# Variants of a minibinder against RNA polymerase subunit sigma-70

The target is RNA polymerase subunit sigma-70 from Bacilli.

Target sequence: MPLIPELDEKKTIKNVKYFFEVEFPAIQNMAHVAYVDIKSPVISGMPSVHGVDNSNEEKLTAHAQAKDLLAKVLQSCSGLDREHRHVLELRYFKKLSWTAIEDLTGYNNTHNWERCNEALLQFSWAFADVEDLRVFKDSQKNE

Starting binder sequence: MDELERILADPEAFGMVAWAIEVYRDDLTPEQRKEIFRLYKRVKKEGADPVLVVQLIFELVKENQ

Here is the predicted structure of the unmutated complex.
Amino acid sequence: MPLIPELDEKKTIKNVKYFFEVEFPAIQNMAHVAYVDIKSPVISGMPSVHGVDNSNEEKLTAHAQAKDLLAKVLQSCSGLDREHRHVLELRYFKKLSWTAIEDLTGYNNTHNWERCNEALLQFSWAFADVEDLRVFKDSQKNE
Amino acid sequence: MDELERILADPEAFGMVAWAIEVYRDDLTPEQRKEIFRLYKRVKKEGADPVLVVQLIFELVKENQ
Repeated sequence: MPLIPELDEKKTIKNVKYFFEVEFPAIQNMAHVAYVDIKSPVISGMPSVHGVDNSNEEKLTAHAQAKDLLAKVLQSCSGLDREHRHVLELRYFKKLSWTAIEDLTGYNNTHNWERCNEALLQFSWAFADVEDLRVFKDSQKNE
Repeated sequence: MDELERILADPEAFGMVAWAIEVYRDDLTPEQRKEIFRLYKRVKKEGADPVLVVQLIFELVKENQ
């Protein structure tokens, strides 16, 4: 067995893109929505045990988990060098088109696309303790 | 307009900073918001890494909990 299994970069990048395009916005919304729900005047009366504890504890727990996950996403991104972090930010945080990124960075689309894919791969390694988005090649299939 | 809204209104603000503000603004005191804005201005003026602003937000939120 090799010391480090060979990464399937295409499938890994696909997973990381799905994470940033689908899962991450949902997590951000959950963290924000949970704050609003908890602080709403729904519980404006006296503290009560008529089932509110279970619902509020689930929302508080989901909210805390969402905030923790968002913080871990941002921490994983903070570990990238500035160039990779910058392209990732423009593409997935600011959601700019490749044309707009080309205009802002002064690099062509191919350069920025390659830097972004590199950033997604590096993110997958930094984020693996939280959610393992990596896919490794099946050595049995390619023999 | 509070200091965090001034950051969000800046078209040059980094997305990571904006996302951290969007999530954590209700967990920050007015004094902490001023501190974040001061660092943000210094980061922009000096061309420093905006990740520093994100890290400060994390530290301040953690202190409040």

All structures and effects on binding described here are computed predictions, not measurements.

## The loops and the second helix

Problem: The starting binder is the reference until a mutant outranks it. Its loop residue Phe14 rests against the target's Glu89. What does leucine in place of Phe14 do?

Solution: The mutant ranks lower, with no reliably predicted placement on the target. The broad aromatic ring may cover Glu89 better than leucine can.

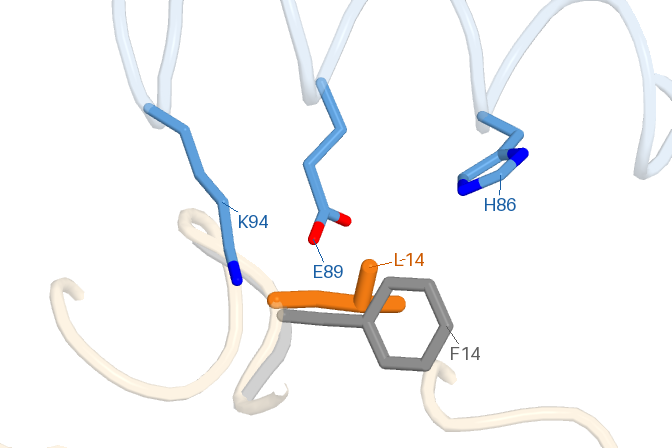
Leucine (orange) in place of Phe14 (gray), overlaid on the reference pose beside the target's His86, Glu89 and Lys94 (blue). Dashes in these pictures mark polar contacts in a single prediction; the text goes by what most predictions agree on, which may be fewer bonds.

Problem: The binder's Pro11 makes a backbone hydrogen bond to target Lys94, and its Val23 touches target Leu70. What about glutamate in place of Pro11 with leucine in place of Val23?

Solution: The pair is predicted to be neutral and is not kept. The binder sits differently: Glu11 has no stable partner, while Leu23 meets the target's Glu89, Phe93 and Lys94. Similar rankings can hide different interfaces.

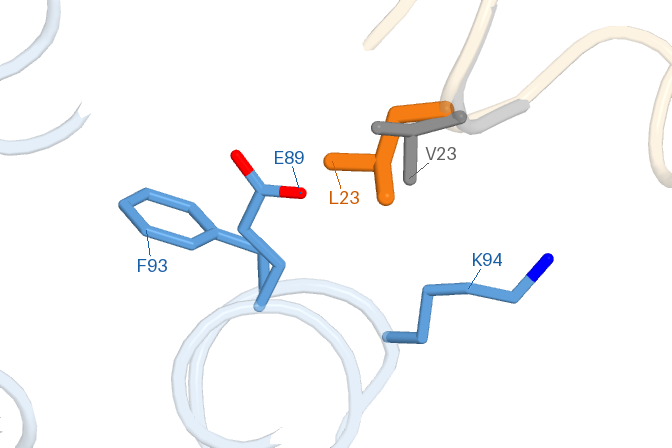
Leucine in place of Val23 near the target's Glu89, Phe93 and Lys94, with the reference overlaid on the mutant's pose.

Problem: Glu22, in the binder's second helix, only grazes the target's His32. How does leucine in place of Glu22 fare?

Solution: It underperforms in silico and yields no dependable pose. So faint an original contact does not explain the drop.

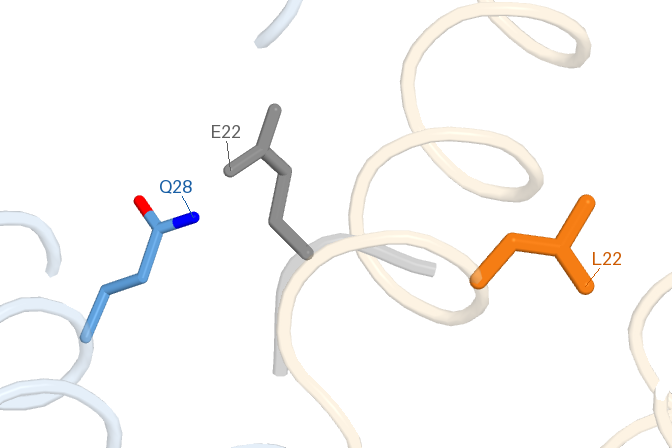
Leucine in place of Glu22, overlaid on the reference pose near the target's Gln28.

Problem: The binder's Asp49 forms a salt bridge with target Arg85, and its Val51 lies against target Ser78 and Arg85. What follows from leucine in place of Asp49 and glutamine in place of Val51?

Solution: The modelled interaction gets weaker, and the placement is uncertain. Losing the charge pair, the compact nonpolar contact or both could be responsible.

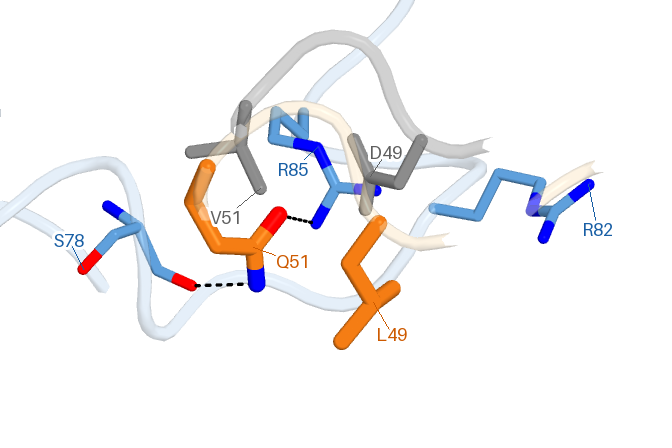
Leucine in place of Asp49 and glutamine in place of Val51, with the target's Ser78, Arg82 and Arg85.

Problem: The binder's Met16 nestles among the target's Leu74, Cys77, Arg85 and Phe93. What happens with arginine in place of Met16, plus glutamine in place of Glu22 beside target His32?

Solution: This mutant comes out behind in the prediction, without a trustworthy pose. A positive charge probably suits this largely nonpolar pocket poorly, though the two edits are not separated.

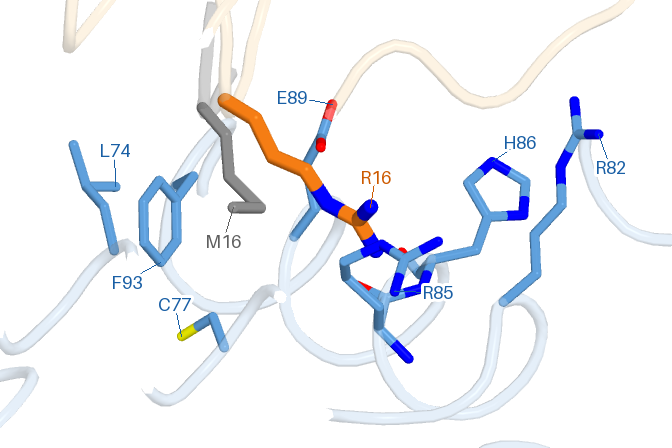
Arginine in place of Met16, overlaid on the reference pose among the target's Leu74, Cys77, Arg85 and Phe93.

Problem: In that same pocket, what does lysine in place of Met16 do alone?

Solution: The edit is predicted to be deleterious, and no convincing arrangement emerges. Burying a positive charge next to the target's Arg85 is the likely cost.

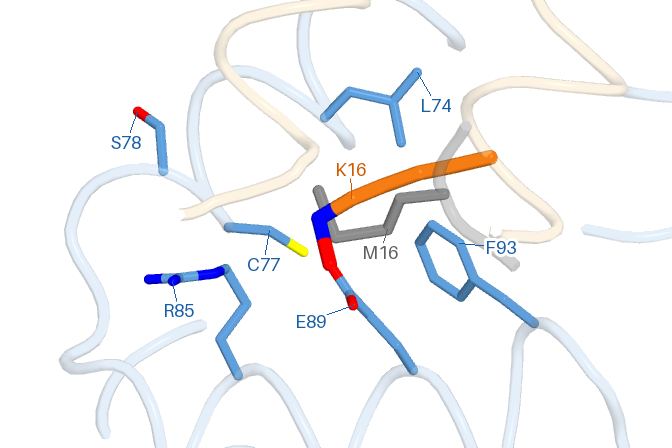
Lysine in place of Met16, with the target's Leu74, Cys77, Arg85 and Phe93.

Problem: The binder's loop residue Glu12 just brushes target Lys94. How does proline in place of Glu12 compare?

Solution: It ranks lower and cannot be placed with confidence. Proline restricts the backbone and may distort a loop that hydrogen-bonds to Lys94.

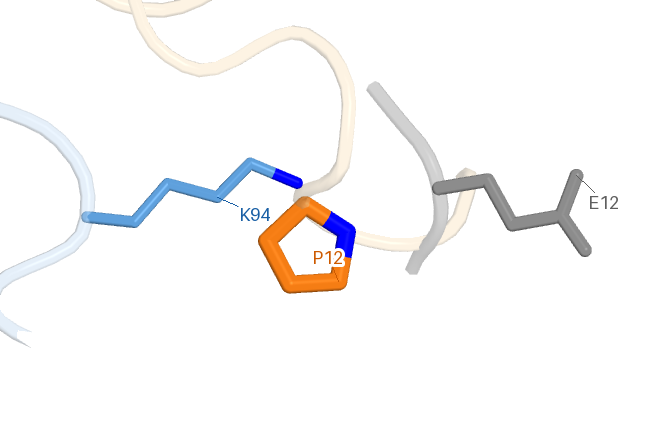
Proline in place of Glu12, overlaid on the reference pose by the target's Lys94.

Problem: Next along the binder, Ala13 makes a backbone hydrogen bond to target Lys94. What does isoleucine in place of Ala13 do?

Solution: The mutant comes out far ahead in the prediction and becomes the reference. The bond persists, while binder Met16 gains contact with target Glu89, and binder Tyr24 with target Ala71. The branched side chain may act indirectly by steadying the loop.

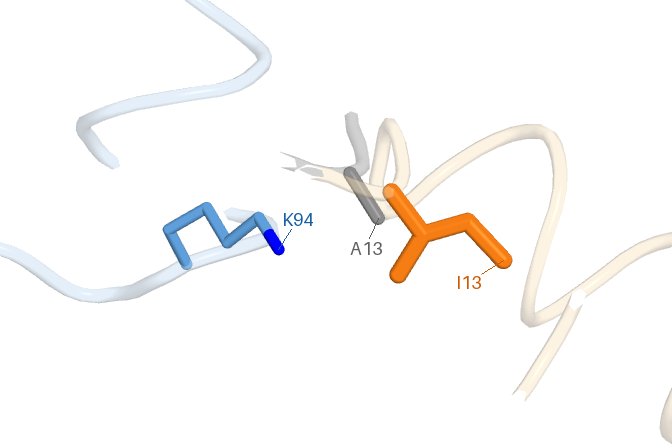
Isoleucine in place of Ala13, beside the target's Lys94.

Problem: The binder's Asp26 touches and hydrogen-bonds to target Tyr35, and its Ala48 makes a backbone hydrogen bond to target Arg82. What about tyrosine in place of Asp26 with leucine in place of Ala48?

Solution: The modelled interaction gets much weaker. Leu48 keeps the backbone bond, but Tyr26 finds no lasting contact. Target Lys67 loses a backbone hydrogen bond with binder Val23 and gains contact with binder Tyr24. This suggests trouble at position 26, although neither edit is tested alone.

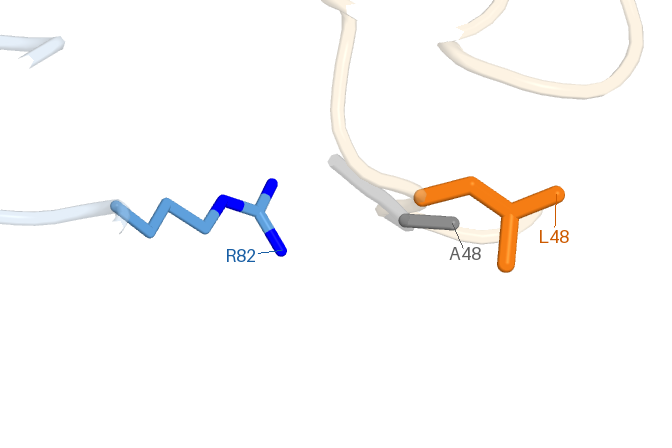
Leucine in place of Ala48, beside the target's Arg82.

## The aromatic and nonpolar contacts

Problem: The binder's Phe14 still leans on target Glu89. How does serine in place of Phe14 fare?

Solution: It ranks far lower. Serine hydrogen-bonds to Glu89, but the backbone bond from binder Gly15 to that residue disappears. The ring may hold the local geometry in a way a small polar group cannot.

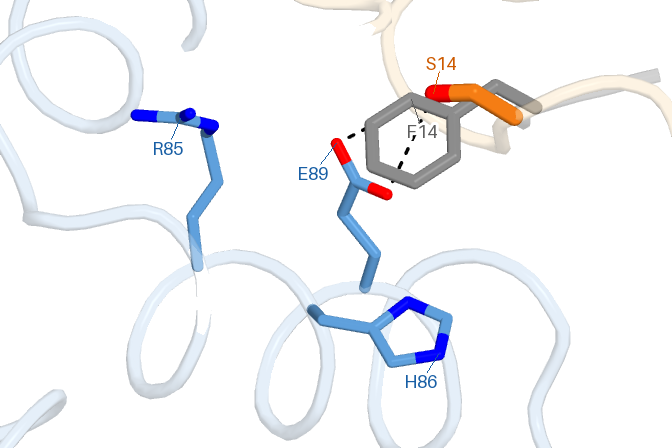
Serine in place of Phe14, with the target's Arg85, His86 and Glu89.

Problem: Phe58, in the binder's fourth helix, contacts the target's Leu74 and Gln75. What is the effect of tyrosine in place of Phe58?

Solution: The edit is predicted to be strongly deleterious. Tyr58 touches target Ala71 and Gln75 but not Leu74, and binder Tyr24 loses its contact with Ala71. The added hydroxyl may be too bulky or polar for this spot.

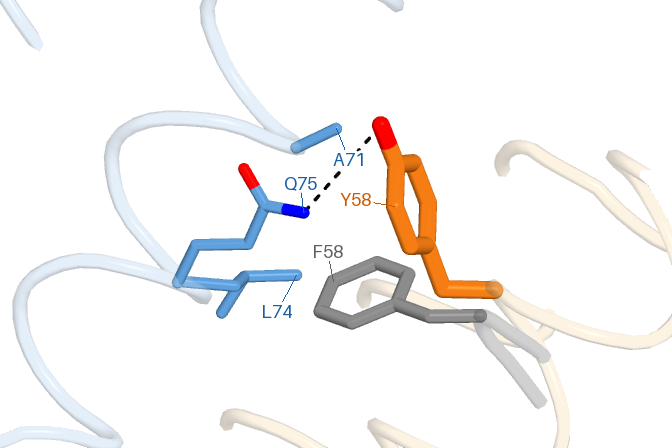
Tyrosine in place of Phe58, with the target's Ala71, Leu74 and Gln75.

Problem: The binder's Trp19 spans the target's Gln28, His32, Leu70 and Phe93. What happens when phenylalanine in place of Trp19 joins serine in place of Phe14, next to target Glu89?

Solution: The pair underperforms in silico. Ser14 again hydrogen-bonds to Glu89, and Phe19 meets the target's Phe24, Gln28, Leu70, Leu74 and Phe93, while binder Tyr24 leaves target Ala71. Serine, already unfavorable alone, is the likelier cause.

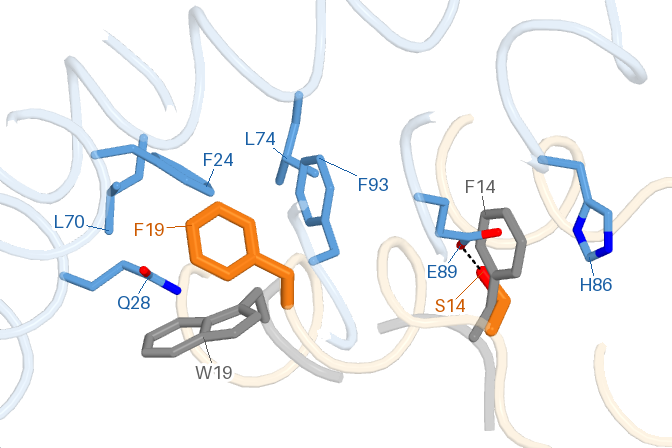
Phenylalanine in place of Trp19 and serine in place of Phe14, with the target's Phe24, Leu70, Glu89 and Phe93.

Problem: The binder's Trp19 reaches target Gln28, His32, Leu70 and Phe93, and its Phe58 reaches target Leu74 and Gln75. What does leucine in place of each do?

Solution: This mutant ranks higher and becomes the reference, retaining Ile13. Leu19 keeps those partners except His32, and Leu58 sits against target Ala71 and Leu74. Binder Val23 now touches target Ala31, and binder Tyr24 lies against target Lys67 and hydrogen-bonds to its backbone. Binder Met16 loses its packing against target Glu89, and Val23 its backbone bond to Lys67. Smaller side chains may let the helices settle more snugly, but neither edit can be credited alone.

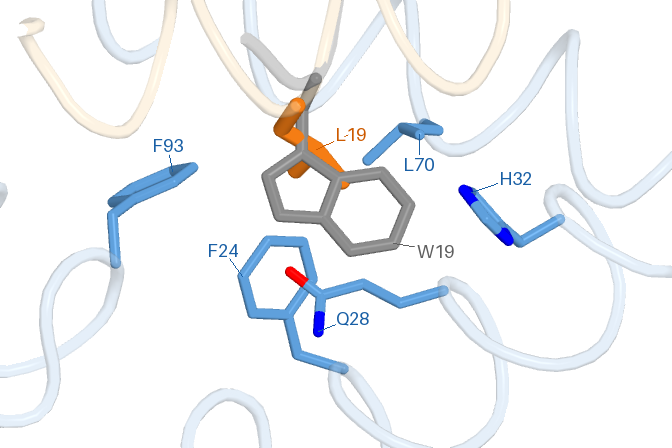
Leucine in place of Trp19, with the target's Gln28, His32, Leu70 and Phe93.

Problem: The binder's Tyr24 rests on target Lys67 and Ala71 and hydrogen-bonds to their backbone. What about phenylalanine in place of Tyr24?

Solution: The prediction is about level, and tyrosine stays. The ring keeps both partners without the hydrogen bonds, though binder Leu19 loses target Leu70 and binder Val23 loses target Ala31. The hydroxyl appears dispensable.

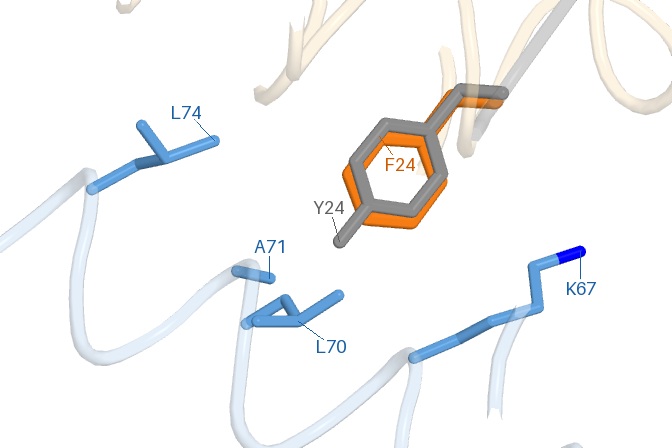
Phenylalanine in place of the binder's Tyr24, with the target's Lys67 and Ala71.

Problem: The binder's Phe14 touches target Glu89, while its Met16 makes a backbone bond to Glu89 and contacts target Leu74, Cys77, Arg85 and Phe93. How do methionine in place of Phe14 and phenylalanine in place of Met16 fare?

Solution: They come out far behind in the prediction. Met14 still touches Glu89. Phe16 trades Leu74 and the backbone bond for packing against target Leu88 and Glu89, and binder Val23 loses target Ala31. A rigid ring may fit the pocket less well than flexible methionine, though removing Phe14 could also contribute.

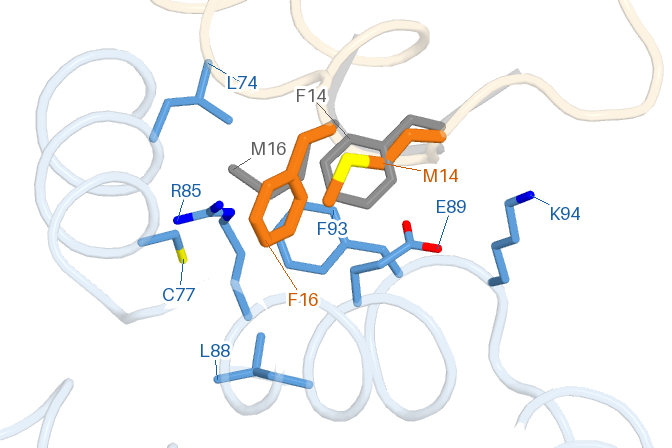
Methionine in place of Phe14 and phenylalanine in place of Met16, with the target's Leu74, Cys77, Leu88, Glu89 and Phe93.

Problem: The binder's Leu19 contacts target Gln28, Leu70 and Phe93. What does phenylalanine in place of Leu19 do?

Solution: It is predicted to be neutral, so leucine remains. The ring additionally reaches the target's Phe24 and Leu74, but binder Val23 and Gln55 lose target Ala31 and Ser78, respectively. The gains and losses may cancel.

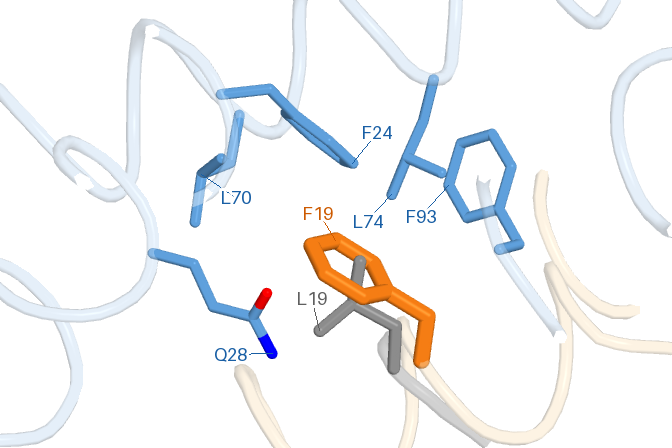
Phenylalanine in place of Leu19, with the target's Phe24, Gln28, Leu70, Leu74 and Phe93.

## The rim near the target's Arg82

Problem: Pro50, in the binder's fourth helix, hardly reaches target Arg82. How does isoleucine in place of Pro50 compare?

Solution: The ranking barely moves, and the edit is not kept. Ile50 has no consistent target partner, probably explaining the indifference, although binder Phe14 gains contact with target His86.

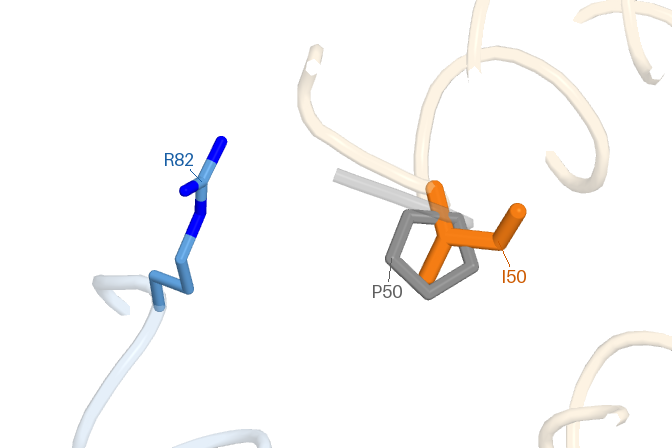
Isoleucine in place of Pro50, near the target's Arg82.

## The whole interface

The best design carries isoleucine in place of Ala13 and leucine in place of both Trp19 and Phe58. It ranks far higher than the start, with a confidently predicted interface.

Final binder sequence: MDELERILADPEIFGMVALAIEVYRDDLTPEQRKEIFRLYKRVKKEGADPVLVVQLILELVKENQ

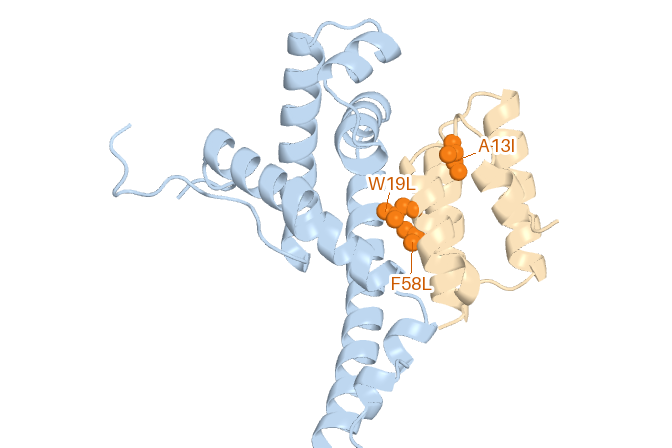
The final complex, with the target pale blue, the binder pale orange and its changed side chains Ile13, Leu19 and Leu58 as orange spheres.

The predictions favor a nonpolar center, with the binder's Met16 among target Leu74, Cys77, Arg85 and Phe93. Around it, they favor leucines together at binder positions 19 and 58, with phenylalanine about as good at 19, and tyrosine or phenylalanine at 24. The binder's Val23, Val51 and Val54 complete this surface.

In the binder's loops, they favor isoleucine at 13, phenylalanine at 14 and intact backbone hydrogen bonds to the target's Lys94, Glu89 and Arg82. Binder Asp27 and Asp49 supply modelled salt bridges to target Lys67 and Arg85, respectively.

On the binder, the predictions argue against a positive charge at 16, leucine or serine at 14, tyrosine at 58, proline at 12 and leucine at 22. Less certainly, since these edits come only in pairs, they discourage a ring at 16 and replacing Asp26, Asp49 or Val51.